The starting design is a 63-residue minibinder with three helices, modelled against a mostly helical patch of zinc finger BED domain-containing protein 5 from Diatraea saccharalis.

Target sequence: MLAQLKTVLDDITQMVNFINARPLNSRIFGIICEEMGSIRKQLLLHAEVRWLSRGKVVTRVFELRDEIRMFFLDISVHGVSKYADNFNDFEWLIMAVYLADIFIVLNELN

Starting binder: PSIPERQFNAYMILASIAKETGDKDALKELKSEFKELANSDSPKKRRLGKRLKKAFKKLMAQQ

Predicted starting complex, target first:
């Protein structure tokens, strides 16, 4: 279980990095968010790899999960189709919610 | 009132993940966070930080 939770966290980081790393990807993602009626048009950019600052990133990914899934289905690039599959994987989603809740609990301290 | 037991458990889950996966950078970050908490102006954070420092030391000693 602990290794699976780390894998889910790494998956989230890799998805965010892929979408945000290139202006074209970020622009395509923004268009998808707009077409799907989302208030949010972008994922949170994180310059640091700190665990403690990933909470908002994880929460935003879960919030925009449908838009992220659509992005990865649409671009059809080799090696990234697995990210769309994660959002249909019940166990992956449960672990993502669990991680999001852990970070919410920590934020309540402040 | 605060729920310091929930925060303690959440931090220790993150520490356990970092140890299990050998993530030395994450362990350094958590150790630094526990030290900052233990030196906080807030009595609740100080108690939490001191508990975490002790528990983290025990966790890292286990193999």
């Amino acid at each position: 279980m602990l290794a699976q939770l780390k894998t889910v966290l790494d998956d989230i980081t890799q998805m965010v990095n892929f979408i945000n790393a290139r202006p074209l990807n970020s622009r395509i993602f923004g268009i998808i968010c707009e077409e799907m009626g989302s208030i949010r048009k972008q994922l949170l950019l994180h310059a640091e790899v700190r665990w403690l600052s990933r909470g908002k990133v994880v929460t935003r990914v879960f919030e925009l999960r449908d838009e992220i899934r659509m992005f990865f289905l649409d671009i059809s690039v080799h090696g990234v189709s697995k990210y769309a599959d994660n959002f249909n994987d019940f166990e992956w989603l449960i672990m993502a919610v669990y991680l999001a809740d852990i970070f919410i609990v920590l934020n309540e301290l402040n | 009132p605060s729920i310091p037991e929930r925060q303690f458990n959440a931090y220790m889950i993150l520490a356990s993940i970092a140890k299990e996966t050998g993530d030395k950078d994450a362990l350094k970050e958590l150790k630094s966070e526990f030290k900052e908490l233990a030196n906080s102006d807030s009595p609740k954070k100080r108690r939490l930080g001191k508990r975490l420092k002790k528990a983290f030391k025990k966790l890292m000693a286990q193999q």

Every structure here is computed, and each change in binding is a model's judgment of the interface, not a measurement.

The binder's first helix lies across a hydrophobic surface that includes target L2, W51, I102, V105 and L106. Its second helix meets target R50, W51 and L52, and its third reaches target L109. Each mutant is built on the current lead, the best design so far, and compared with it.

## Mutant 1: Y11M

Swapping Y11 in the first helix for methionine leaves predicted binding about the same, so the starting design stays. Tyrosine rests against target L106, while the flexible methionine also reaches target L52. Other contacts come and go, perhaps cancelling out: binder K45 gains a hydrogen bond to the target backbone, for example, while binder Q7 loses one.

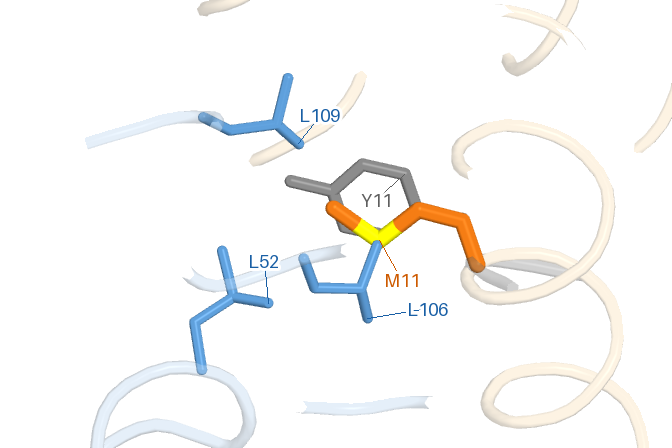
Y11M with target L52, L106 and L109, showing the old side chain in gray, the new one in orange and target residues in blue. In every panel, a dashed line is a polar contact in that particular model; the description keeps to bonds found in a majority of the models.

## Mutant 2: L14P

L14P brings a large predicted loss. The leucine sits midway along the first helix, against target W51, I102 and F103, and the mutant cannot be placed reliably. Proline probably both removes that packing and disturbs the helix.

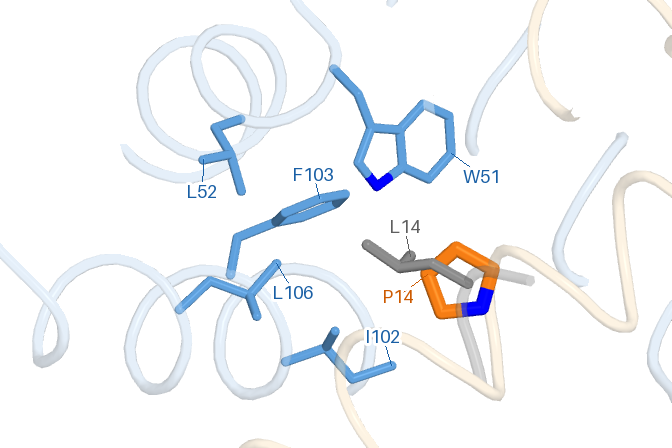
L14P with target W51, L52, I102, F103 and L106.

## Mutant 3: L14Y/I17M

Together, the first-helix swaps L14Y/I17M give a large predicted loss. Binder I17 normally lies against target L2, L5, K6 and W51, a turn from binder L14. Tyrosine may be too bulky, or methionine a poorer fit, but with two swaps and no dependable pose, neither can be singled out.

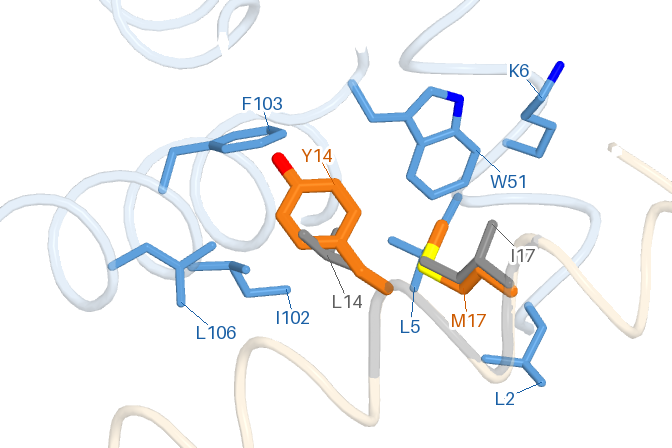
L14Y/I17M laid onto the earlier pose, with target L2, L5, K6, W51, I102, F103 and L106.

## Mutant 4: E33Q

A predicted loss follows E33Q in the second helix. The glutamate leans on target L52, and glutamine keeps its shape while dropping its charge. The mutant's placement is uncertain, and the original contact does not explain the result.

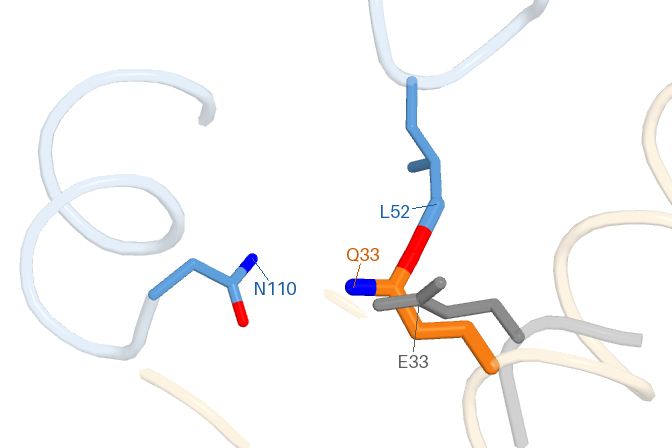
E33Q beside target L52 and N110.

## Mutant 5: R6F

R6F, early in the first helix, comes out as a predicted loss. Arginine forms a salt bridge with target E108, which phenylalanine cannot do. Losing it is a plausible cause, though no trustworthy pose shows where the ring goes.

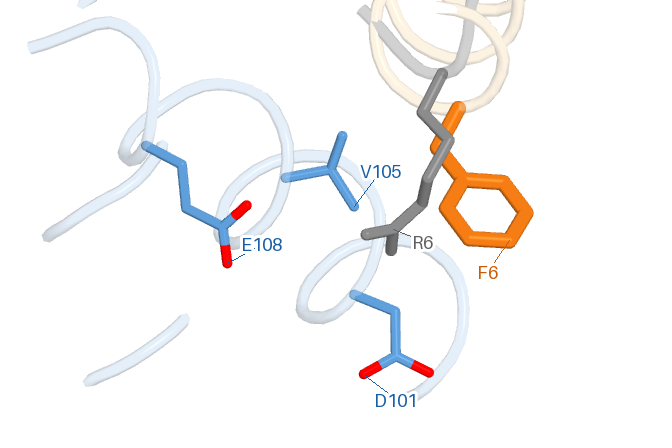
R6F with target D101, V105 and E108.

## Mutant 6: E29L

With E29L, the predicted loss is large. This second-helix glutamate lies against target R50 and hydrogen-bonds to the backbone of target W51. A leucine side chain cannot make such a bond, which may be why the model finds no convincing arrangement.

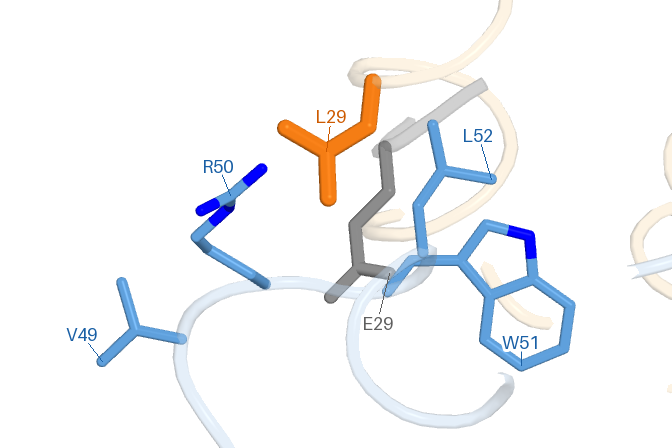
E29L with target V49, R50, W51 and L52.

## Mutant 7: R6H/E29R

R6H/E29R produces a large predicted loss, with no reliable pose. Histidine is shorter than arginine and mostly neutral, a poor partner for target E108. Arginine at binder position 29 replaces a hydrogen-bond acceptor and brings positive charge near target R50. Either swap could be responsible.

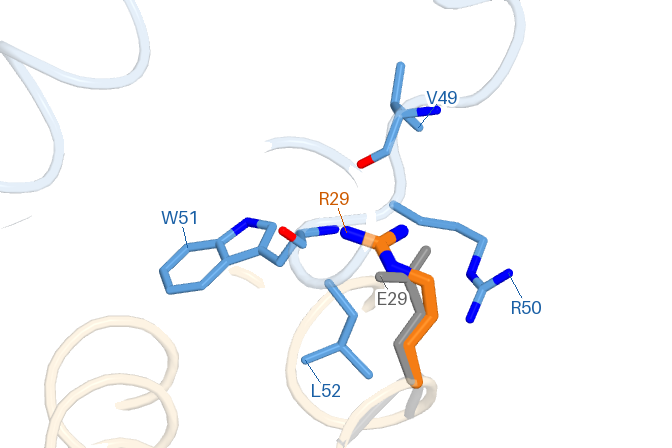
E29R laid onto the earlier pose, with target V49, R50, W51 and L52.

## Mutant 8: D23N/E33A

The pair D23N/E33A leads to a large predicted loss. Binder D23, in a loop, only grazes target K6 and W51, while alanine trims away most of the side chain that meets target L52. Both swaps remove a negative charge, and the uncertain structure cannot separate their effects.

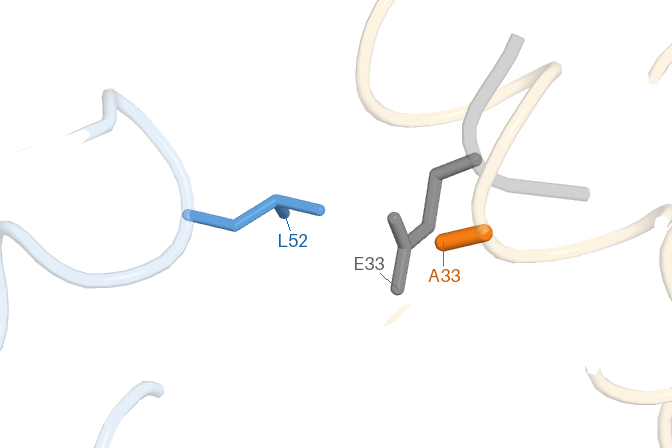
E33A beside target L52.

## Mutant 9: E29Q/K45S

For E29Q/K45S, the model predicts a large loss and settles on no clear pose. Glutamine could still hydrogen-bond to the backbone of target W51, but probably more weakly than glutamate. In the third helix, serine may be too short to reach target L109 as lysine does.

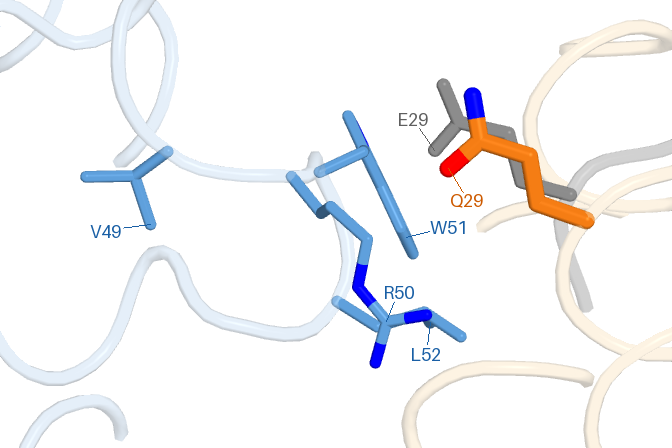
E29Q with target V49, R50, W51 and L52.

## Mutant 10: L37D/K45Y

L37D/K45Y registers a large predicted loss. Both positions sit near target L109, which binder L37 brushes from the second helix and binder K45 contacts from the third. A carboxylate or a bulky ring may suit that corner poorly, but the mutant's placement is too doubtful to tell.

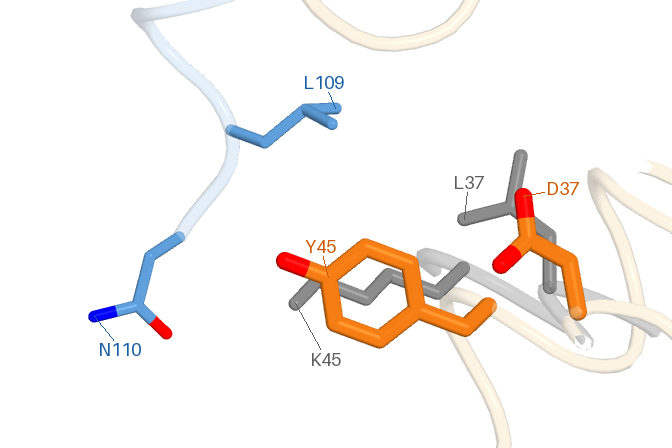
L37D/K45Y with target L109 and N110.

## Mutant 11: L14Q

The outcome for L14Q is a large predicted loss, without a dependable pose. Glutamine is comfortable in helices, but it offers a polar amide to target W51, I102 and F103. Taken with the proline and tyrosine mutants, this suggests a site that prefers leucine's size and hydrophobicity.

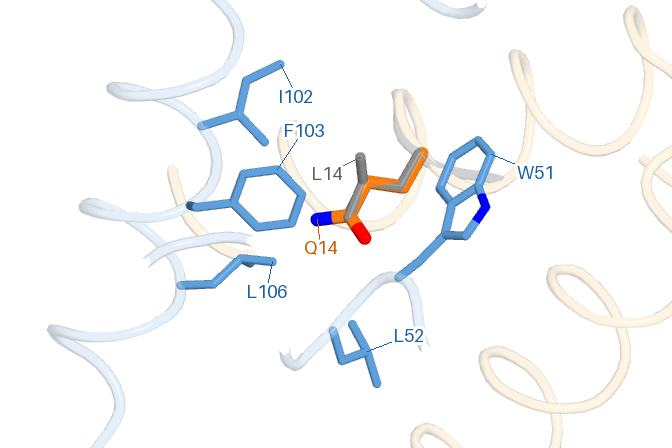
L14Q laid onto the earlier pose, with target W51, L52, I102, F103 and L106.

## Mutant 12: Y11M/L30F

Y11M/L30F yields a predicted gain and becomes the current lead. In the second helix, leucine contacts target L52, whereas the larger phenylalanine also meets the ring of target W51. Binder M11 again spans target L52 and L106. Binder K45 trades its packing against target L109 for a hydrogen bond to that residue's backbone.

Since Y11M alone makes little difference, the gain likely comes from L30F, either by itself or in cooperation with the methionine.

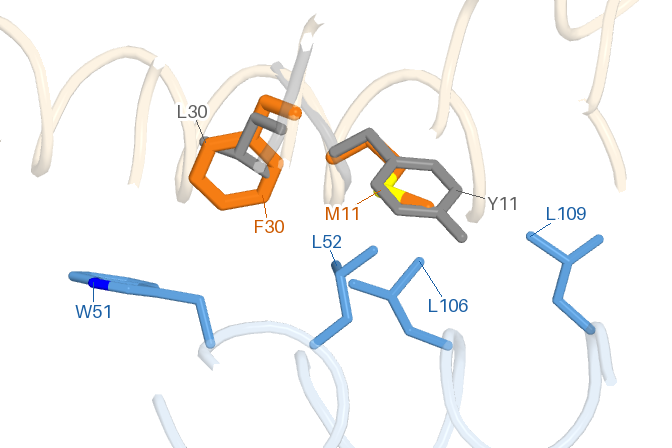
Y11M/L30F with target W51, L52, L106 and L109.

## Mutant 13: E33I/K45L

Adding E33I/K45L causes a large predicted loss. Isoleucine changes the side chain facing target L52, and leucine lacks the amino group that lysine can offer the backbone of target L109. That missing hydrogen bond may matter, but the pose is unreliable and neither swap is tested alone on this lead.

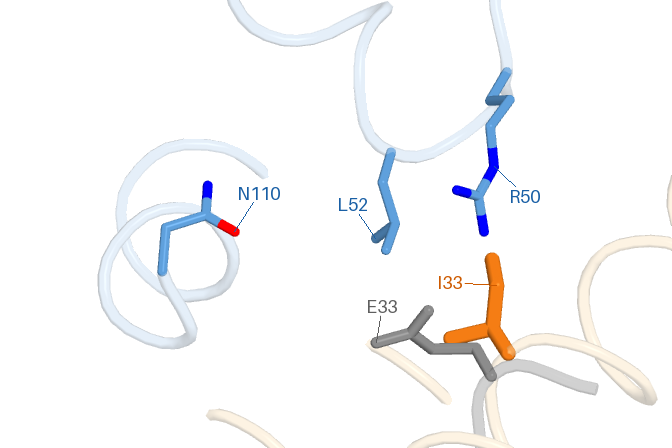
E33I with target R50, L52 and N110.

## Mutant 14: R6S/F30E

A large predicted loss accompanies R6S/F30E. In the current lead, binder R6 only skims target V105, while binder F30 lies against target W51 and L52. Placing a charge at that hydrophobic spot looks costly, although the serine may contribute and the new contacts cannot be trusted.

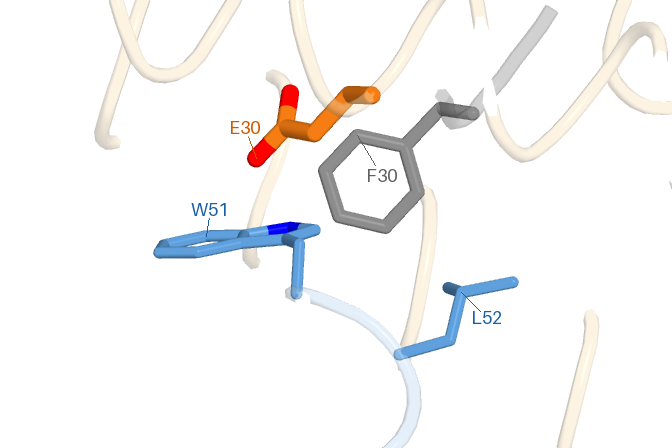
F30E beside target W51 and L52.

## Mutant 15: A26G

A26G, in the second helix, delivers a large predicted gain and is carried forward. Alanine presses on target W51, while glycine hardly reaches it. Meanwhile, binder A18 picks up contact with that tryptophan, and binder R6 with target V105.

Glycine usually destabilizes helices, but removing a methyl group here may give the target's large ring room to settle against the first helix.

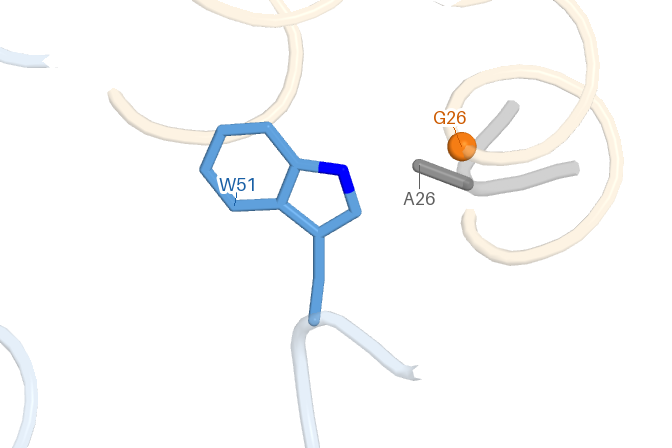
A26G beside target W51.

## Mutant 16: T21S/E36K

T21S/E36K gives a predicted gain, and both swaps join the current lead. In the first helix, threonine rests on target K6, which serine only grazes. Position 36, in the binder's second helix, has no consistent target contact before or after.

Binder S16 takes over from binder E20 against target L2, and some packing with target Y98 and L106 disappears. These shifts do not explain the gain or show which swap produces it.

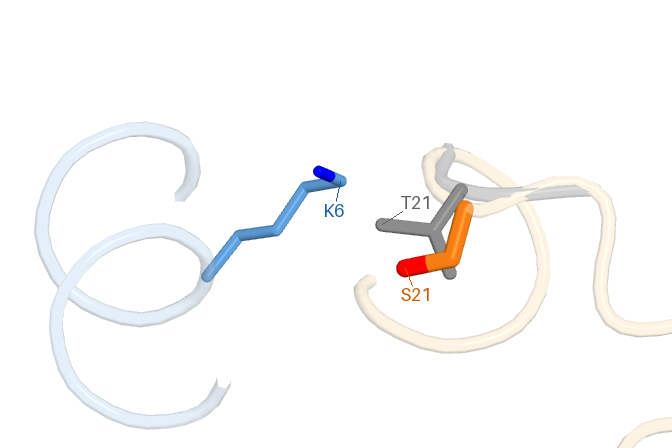
T21S beside target K6, with the old binder laid onto the new pose.

## Mutant 17: E33I

On its own, E33I brings a predicted gain and is kept. Glutamate contacts target L52, while isoleucine covers both target L52 and L106. Binder M11 shifts away from target L52 toward target V105 and L109.

A branched hydrophobic side chain plausibly suits the two target leucines better than polar glutamine or small alanine. The result casts suspicion on K45L in mutant 13, though the lead has changed since then.

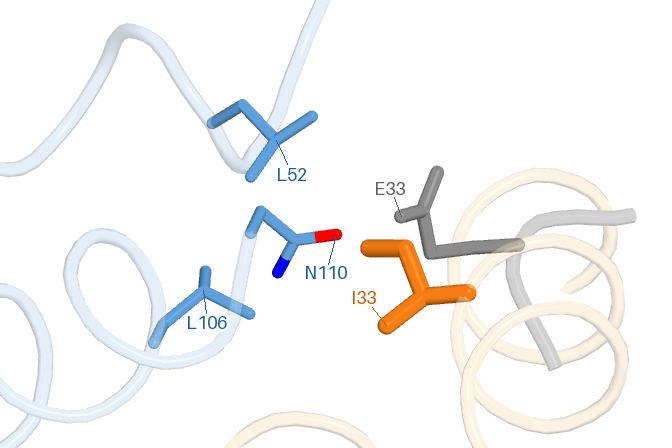
E33I with target L52, L106 and N110.

## What this target wants

The best design overall is mutant 17, carrying Y11M/T21S/A26G/L30F/E33I/E36K. It shows a large predicted gain over the start and a confidently modelled interface.

Final binder: PSIPERQFNAMMILASIAKESGDKDGLKEFKSIFKKLANSDSPKKRRLGKRLKKAFKKLMAQQ

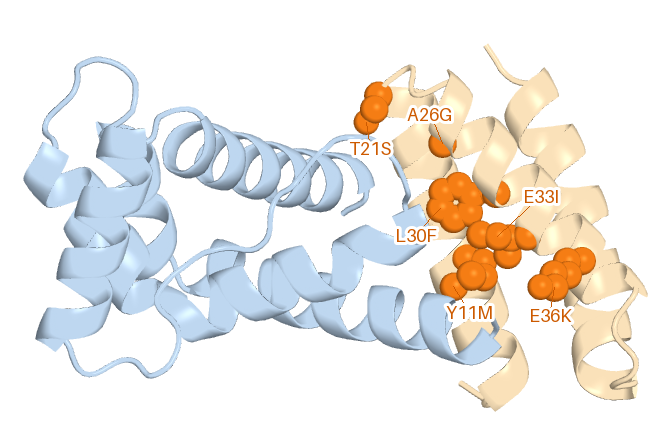
The final complex, with the target in pale blue, the binder in pale orange and side chains that differ from the start as orange spheres.

The predictions favor a hydrophobic face spread across two helices. On the first, binder L14 fits against target W51, I102, F103 and L106, flanked by binder A10, M11, I13 and I17. On the second, they favor an aromatic ring at position 30 beside target W51, and isoleucine at 33 against target L52 and L106. Glycine is preferred to alanine at binder position 26, apparently leaving space for the tryptophan.

Around that core, the predictions favor keeping polar partners for the target backbone: binder E29 for target W51 and L52, and probably binder K45 for target L109, although that lysine is only ever swapped alongside another residue. They disfavor proline or a polar side chain at binder position 14, phenylalanine at 6, leucine at 29 and glutamine at 33. More tentatively, the paired swaps argue against negative charge at binder positions 30 and 37.